# Editing a minibinder against a YheU family protein

The surface this binder covers on its target, a YheU family protein, is made of strands, loops and a helical stretch. It is largely hydrophobic, with polar and charged side chains mixed in. The binder, a 91-residue miniprotein, lies against it with its second and third helices.

Target sequence: MSGRFIEVPYRMLPADTLDALLEGFVTREGYDTTDEGEGMTAWVRELKRQLERGELLIAHDLQTESTEVMTLAQWRAFGRELADDEEEG

Starting binder: SRLRRLLRELERIIAEFLRRYRGGEGDPEDLLREYKRQVRAAYDLFERIDEEEGLSEEEIEEAMYLLAELRATIITADIEIRRAKRAAANQ

Modelled complex:
Amino acid sequence: MSGRFIEVPYRMLPADTLDALLEGFVTREGYDTTDEGEGMTAWVRELKRQLERGELLIAHDLQTESTEVMTLAQWRAFGRELADDEEEG
Amino acid sequence: SRLRRLLRELERIIAEFLRRYRGGEGDPEDLLREYKRQVRAAYDLFERIDEEEGLSEEEIEEAMYLLAELRATIITADIEIRRAKRAAANQ
């Protein structure tokens, strides 16, 4: 058990919840969604594929109580930083 | 076992939150904030139990699954509250 980020398996989220989470991520990251109906849907579908392939994961930060969508690389890098800052006892 | 008691408490916490939240009892943001605090305390207690007793991999997986379910509920409620705020702002 380590880190303040806890992975939430994307399959545990209701479909509507997952869609909304990914839509928020698309908007926050500034992806081009000028074709509102098709652009957003296409980006969300791509992010779902990345989740299925293990390239993205959903993490809950217990310290900030926020939910983040991050790449596996970001997850591993962030986990190392937290371990250095908090764990070495 | 302490783990068994913790798992029972987690089930009660999520059930009580969902009942109050779905029933429209009180301010949904206050309900979610209280629930988040309870989940954080439960995770801290889980870590202490593991440190003191050395839980098996099966026990850890069982606890982590239920803790993940509690967090999935937080994510869902947070999104629903944000959507409700957006809808109200559009009126």

Every structure and binding effect here comes from computation, with no laboratory measurement. Each round edits the best design so far and is compared with it. Residues belong to the binder unless marked as the target's.

## Round 1: leucine in place of Tyr43, tyrosine in place of Phe46, lysine in place of Glu47

The result is a predicted loss, and no reliable pose emerges. All three sit on helix 2, where only Tyr43 had steady contacts, against target Ile6 and Leu62. Losing its ring may be the cause, but the edits are not separated.

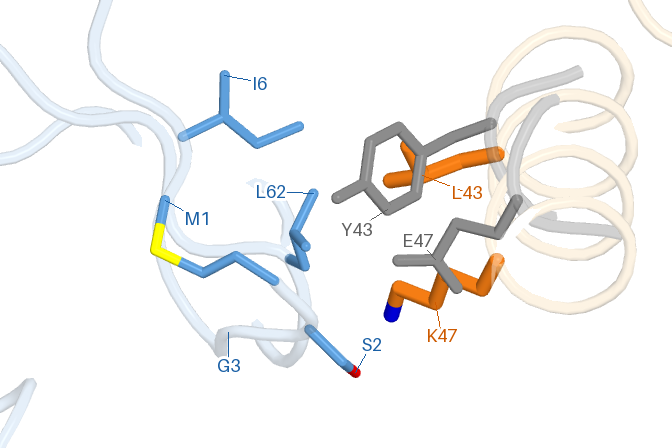
Leucine in place of Tyr43 and lysine in place of Glu47 near target Ile6 and Leu62, with old side chains gray, new ones orange and target residues blue. Each close-up shows one of several predicted models, with close polar atoms joined by dashes; a bond that most other predictions lack is treated as absent in the text.

## Round 2: glutamate in place of Met64

This edit brings a predicted gain and is kept. On helix 3, Met64 only grazed target Ile6, and glutamate makes no lasting contact. Arg40, however, gains a salt bridge to target Glu65, so the benefit may be indirect.

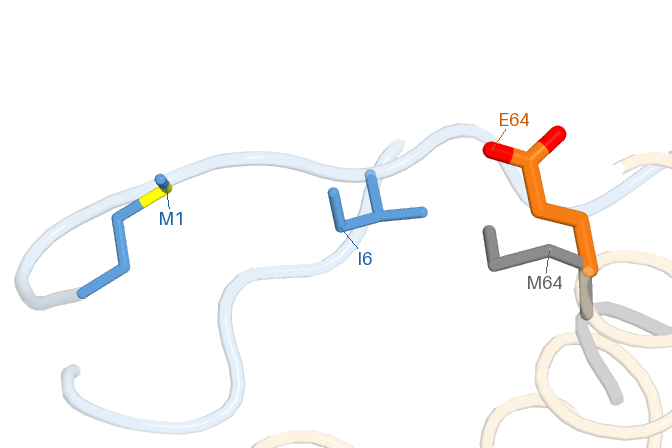
Glutamate in place of Met64, with target Met1 and Ile6.

## Round 3: methionine in place of Glu47, histidine in place of Ile79

The pair earns a predicted gain and carries forward. Met47 merely brushes target Met1. His79 keeps isoleucine's contacts with target Thr17 and Ala20 but gives up Leu21, while Arg83 gains a salt bridge to target Asp16. A polar ring may suit this partly polar helix, though neither edit is tested alone.

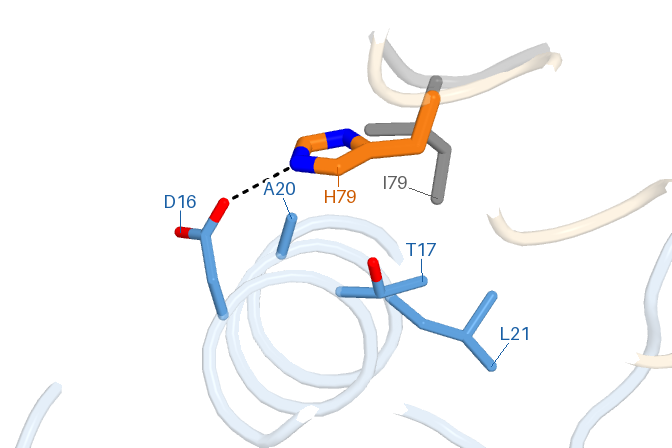
Histidine in place of Ile79, with target Asp16, Thr17, Ala20 and Leu21.

## Round 4: methionine in place of Val39, glutamine in place of both Ile75 and His79

A large predicted loss follows, with the binder's placement uncertain. Val39 lay against target Leu62, His79 against the target helix, and Ile75 among target Val8, Leu13, His60 and Thr67. A polar amide is probably a poor substitute in that last, largely greasy site.

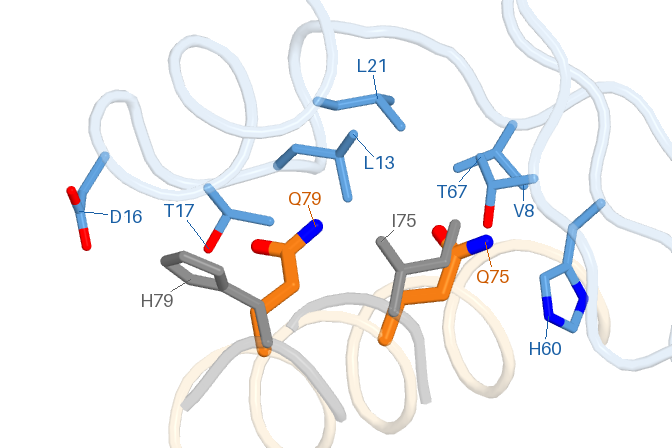
Glutamine in place of Ile75 and His79, overlaid on the earlier pose, with target Val8, Leu13 and Thr17.

## Round 5: leucine in place of Lys36, glutamine in place of Asp44, phenylalanine in place of Tyr65

These give a large predicted loss and no dependable pose. Leucine cannot form Lys36's salt bridge to target Glu65, and phenylalanine removes the hydroxyl from a ring resting on target Met12. Asp44 hardly reached the target. The responsible edit is unclear.

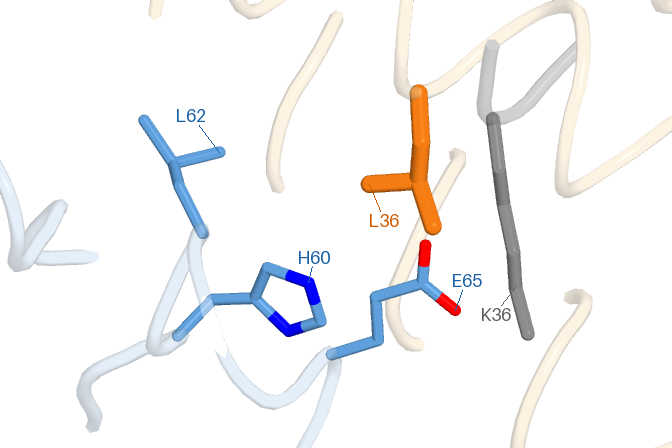
Leucine in place of Lys36, with target His60, Leu62 and Glu65.

## Round 6: proline in place of Arg83

Proline produces a predicted loss. The salt bridge to target Asp16 disappears with nothing to replace it, and proline, lacking a backbone NH, may also disturb helix 3.

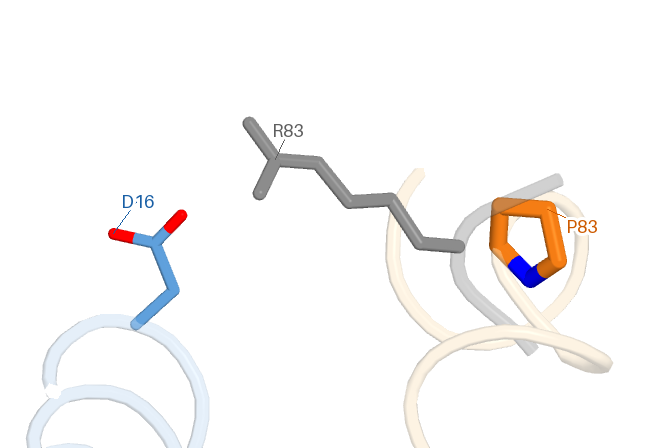
Proline in place of Arg83, with target Asp16.

## Round 7: methionine in place of Tyr65, leucine in place of Glu69, tyrosine in place of Arg83

The predicted loss is large, and the complex cannot be modelled reliably. Tyr65 and Glu69 both bordered target Met12, and Arg83 paired with target Asp16. Disturbing both sites at once may be too costly.

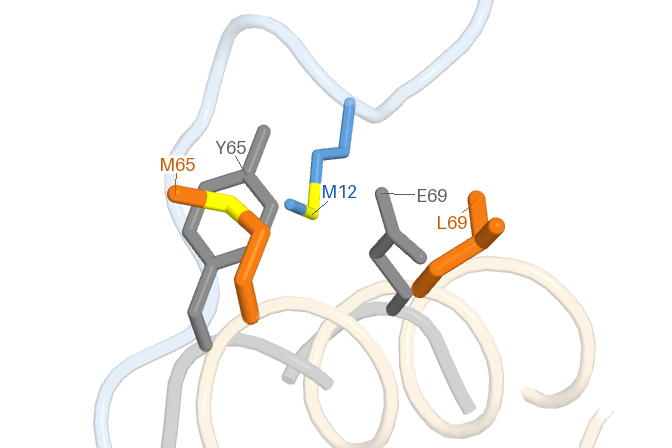
Methionine in place of Tyr65 and leucine in place of Glu69, with target Met12.

## Round 8: arginine in place of Lys36, valine in place of Ala68, methionine in place of Glu69

This set also suffers a large predicted loss. Arg36 preserves the bridge to target Glu65, and Met69 still meets target Met12. Val68 reaches beyond Met12 to target Val8 and Pro9, while Arg71 leaves target His60. The branched valine may crowd a spot that alanine fits.

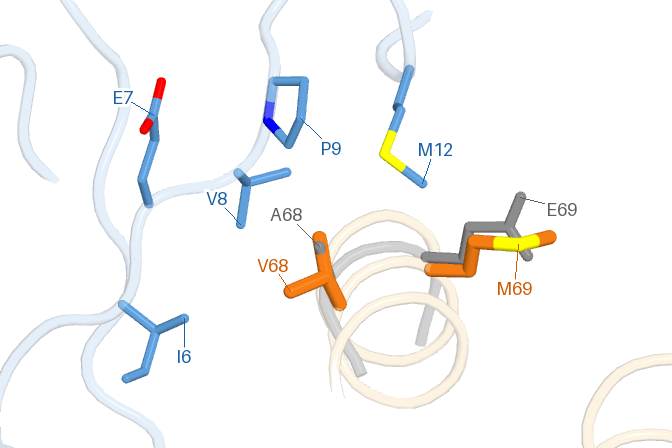
Valine in place of Ala68 and methionine in place of Glu69, with target Val8, Pro9 and Met12.

## Round 9: leucine in place of Lys36, histidine in place of Tyr43, arginine in place of Asp78

Together these yield a predicted gain, and all are kept. Leu36 rests against target Glu65 without lysine's salt bridge, and His43 meets target Leu62 where tyrosine met Ile6. Asp78 had no steady contact, but Arg78 hydrogen-bonds to the backbone of target Glu65, whose side chain now pairs with Arg71. Trading negative charge for positive beside this glutamate plausibly helps. Leu36, also present in round 5, is evidently tolerable here.

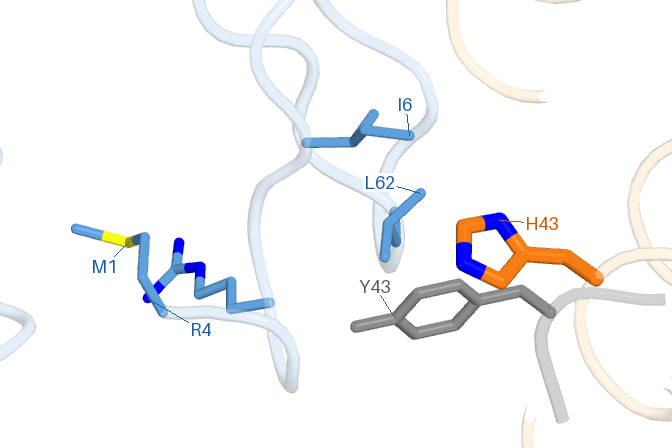
Histidine in place of Tyr43, with target Ile6 and Leu62.

## Round 10: asparagine in place of Asp50, alanine in place of Glu69, lysine in place of Arg83

Predicted binding is essentially unchanged, so these are not adopted. Position 50 stays clear of the target, Ala69 still touches target Met12, and Lys83 retains the bridge to target Asp16. Either positive side chain seems to serve.

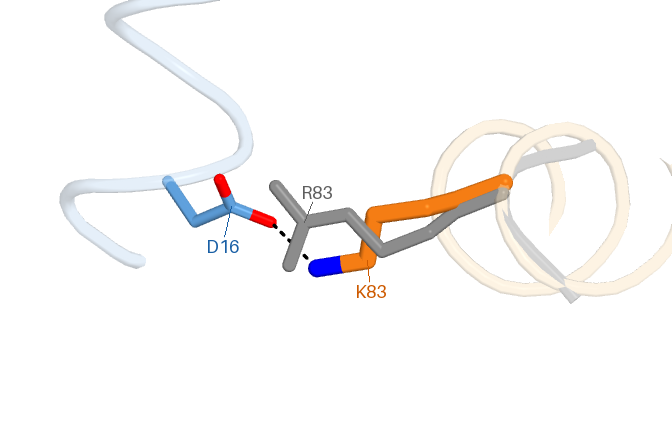
Lysine in place of Arg83, with target Asp16.

## Round 11: leucine in place of Val39

This single edit causes a large predicted loss. Valine had no steady contact in the best design so far, whereas leucine reaches target Ile6. But Arg71 loses its bridge to target Glu65, and Leu36 and Ile75 each shed a contact, suggesting that the extra bulk displaces neighbours.

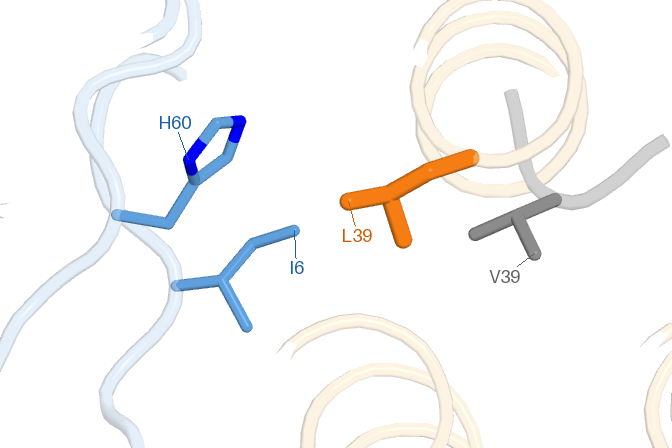
Leucine in place of Val39, with target Ile6 and His60.

## Round 12: tyrosine in place of Glu69, methionine in place of Ile74, valine in place of Ile75

The outcome is a large predicted loss, with no trustworthy pose. Valine may underfill Ile75's site among target Val8, Leu13 and Thr67, or tyrosine may crowd target Met12. Ile74 only skimmed target Glu65.

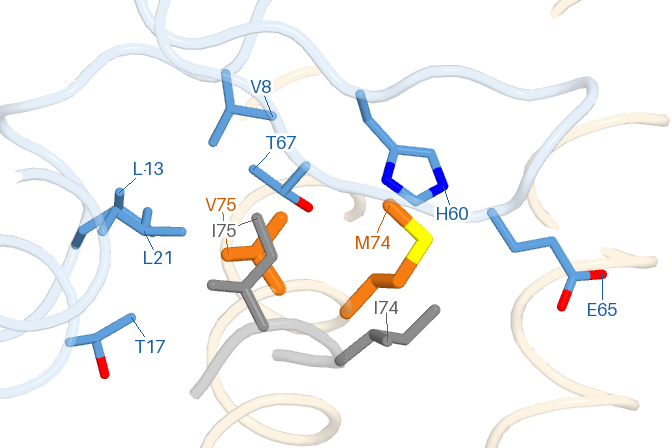
Valine in place of Ile75 and methionine in place of Ile74, with target Val8, Leu13, Glu65 and Thr67.

## Round 13: histidine in place of Arg40, glutamine in place of Leu67, leucine in place of Ile75

Again the predicted loss is large and the pose unresolved. Arg40 bonded to the backbone of target Leu62 and bridged to target Glu65, a double role that the shorter, mostly neutral histidine is unlikely to fill. The other edits put a polar group near target Ile6 and reshape position 75, so blame cannot be assigned.

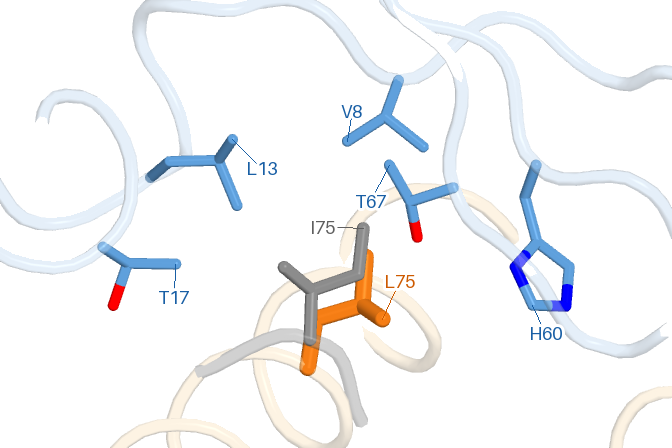
Leucine in place of Ile75, with target Val8, Leu13 and Thr67.

## Round 14: tyrosine in place of His43, isoleucine in place of Thr73, glutamate in place of Arg78

These lead to a large predicted loss, without a credible pose. Glutamate cannot donate Arg78's hydrogen bond and may repel target Glu65. Tyrosine also enlarges the ring beside target Leu62, while Thr73 had no regular target contact.

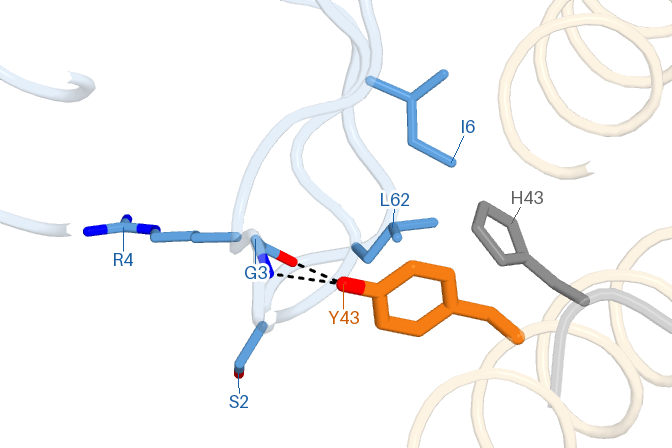
Tyrosine in place of His43, with target Gly3, Ile6 and Leu62.

## Round 15: alanine in place of Arg71

The prediction holds about level, and the edit is set aside. Alanine still touches target His60 but forfeits the bridge to target Glu65. His43 gains a hydrogen bond to the backbone of target Ser2 and contact with target Gly3, which may compensate.

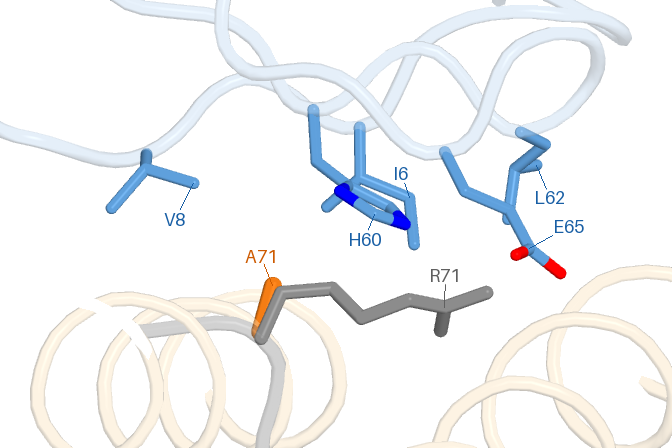
Alanine in place of Arg71, with target His60 and Glu65.

## Round 16: leucine in place of both Val39 and Phe46, alanine in place of Arg71

This combination delivers a predicted gain and is kept. Leu39 now nestles against target Ile6, His60 and Leu62, while Ala71 makes only glancing contacts. Leu46 reaches target Met1, which phenylalanine did not, and His43 bonds to the backbone of target Ser2.

Alone, Leu39 was a large predicted loss and Ala71 was neutral. Removing the long arginine probably makes room for leucine, although Leu46 may contribute too.

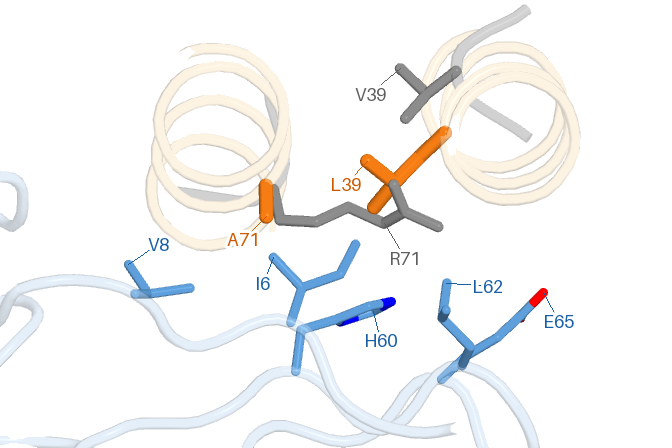
Alanine in place of Arg71 and leucine in place of Val39, with target Ile6, His60 and Leu62.

## Round 17: tyrosine in place of both Asp50 and Glu64, valine in place of His79

There is no clear predicted change, so the best design so far stands. Both tyrosines lose touch with target Met1, and Val79 keeps target Thr17 but not Asp16. These peripheral contacts appear forgiving.

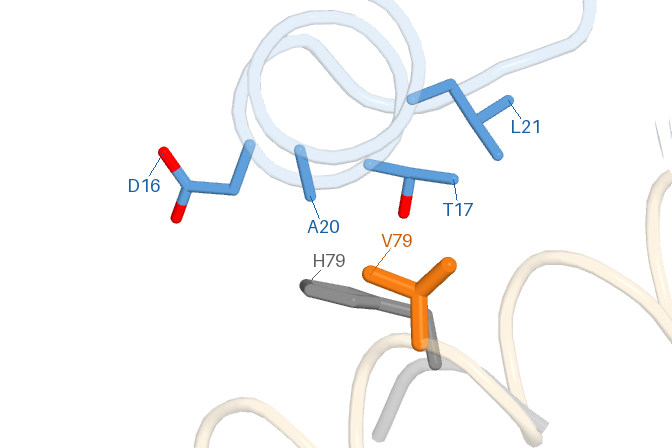
Valine in place of His79, with target Asp16 and Thr17.

## Round 18: valine in place of Leu39, tyrosine in place of His43, glutamate in place of Arg78

A large predicted loss results. Val39 retreats from target Ile6 and His60, and Glu78 loses arginine's hydrogen bonds to target Glu65 and Thr67. Tyr43 packs much as histidine did, bonding to the backbone of target Gly3 instead of Ser2. The contacts point toward positions 39 and 78, without separating them.

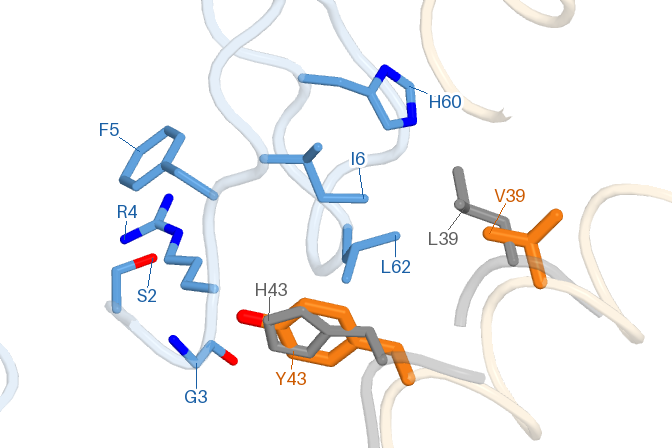
Tyrosine in place of His43 and valine in place of Leu39, with target Ser2, Gly3, Ile6, His60 and Leu62.

## What this target wants

The overall best comes from round 16, with a confidently modelled interface and a large predicted gain over the start. It carries Leu36, Leu39, His43, Leu46, Met47, Glu64, Ala71, Arg78 and His79.

Final binder: SRLRRLLRELERIIAEFLRRYRGGEGDPEDLLREYLRQLRAAHDLLMRIDEEEGLSEEEIEEAEYLLAELAATIITARHEIRRAKRAAANQ

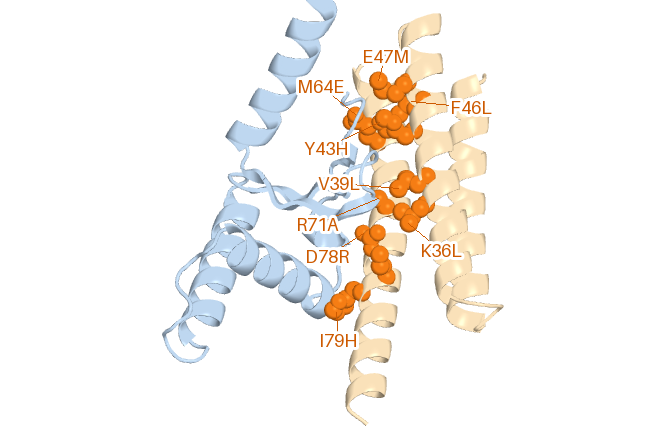
The final complex, with the target pale blue, the binder pale orange and side chains that differ from the start as orange spheres.

On helix 2, the predictions favor leucine at 39 against target Ile6, His60 and Leu62, provided it comes with a small residue at 71. His43 and hydrophobic side chains at 46 and 47 cover the target's N-terminus. Arginines at 40 and 78 supply hydrogen bonds to the target backbone at Leu62 and Glu65.

On helix 3, they favor keeping Tyr65 and a small Ala68 beside target Met12, Ile75 against target Leu13 and Thr67, and a positive charge at 83 for target Asp16.

They argue against proline at 83 and against enlarging 39 while Arg71 remains. Acid at 78, bulk at 68 or 69 and any replacement of Ile75 also look unfavorable, though these appear only alongside other edits.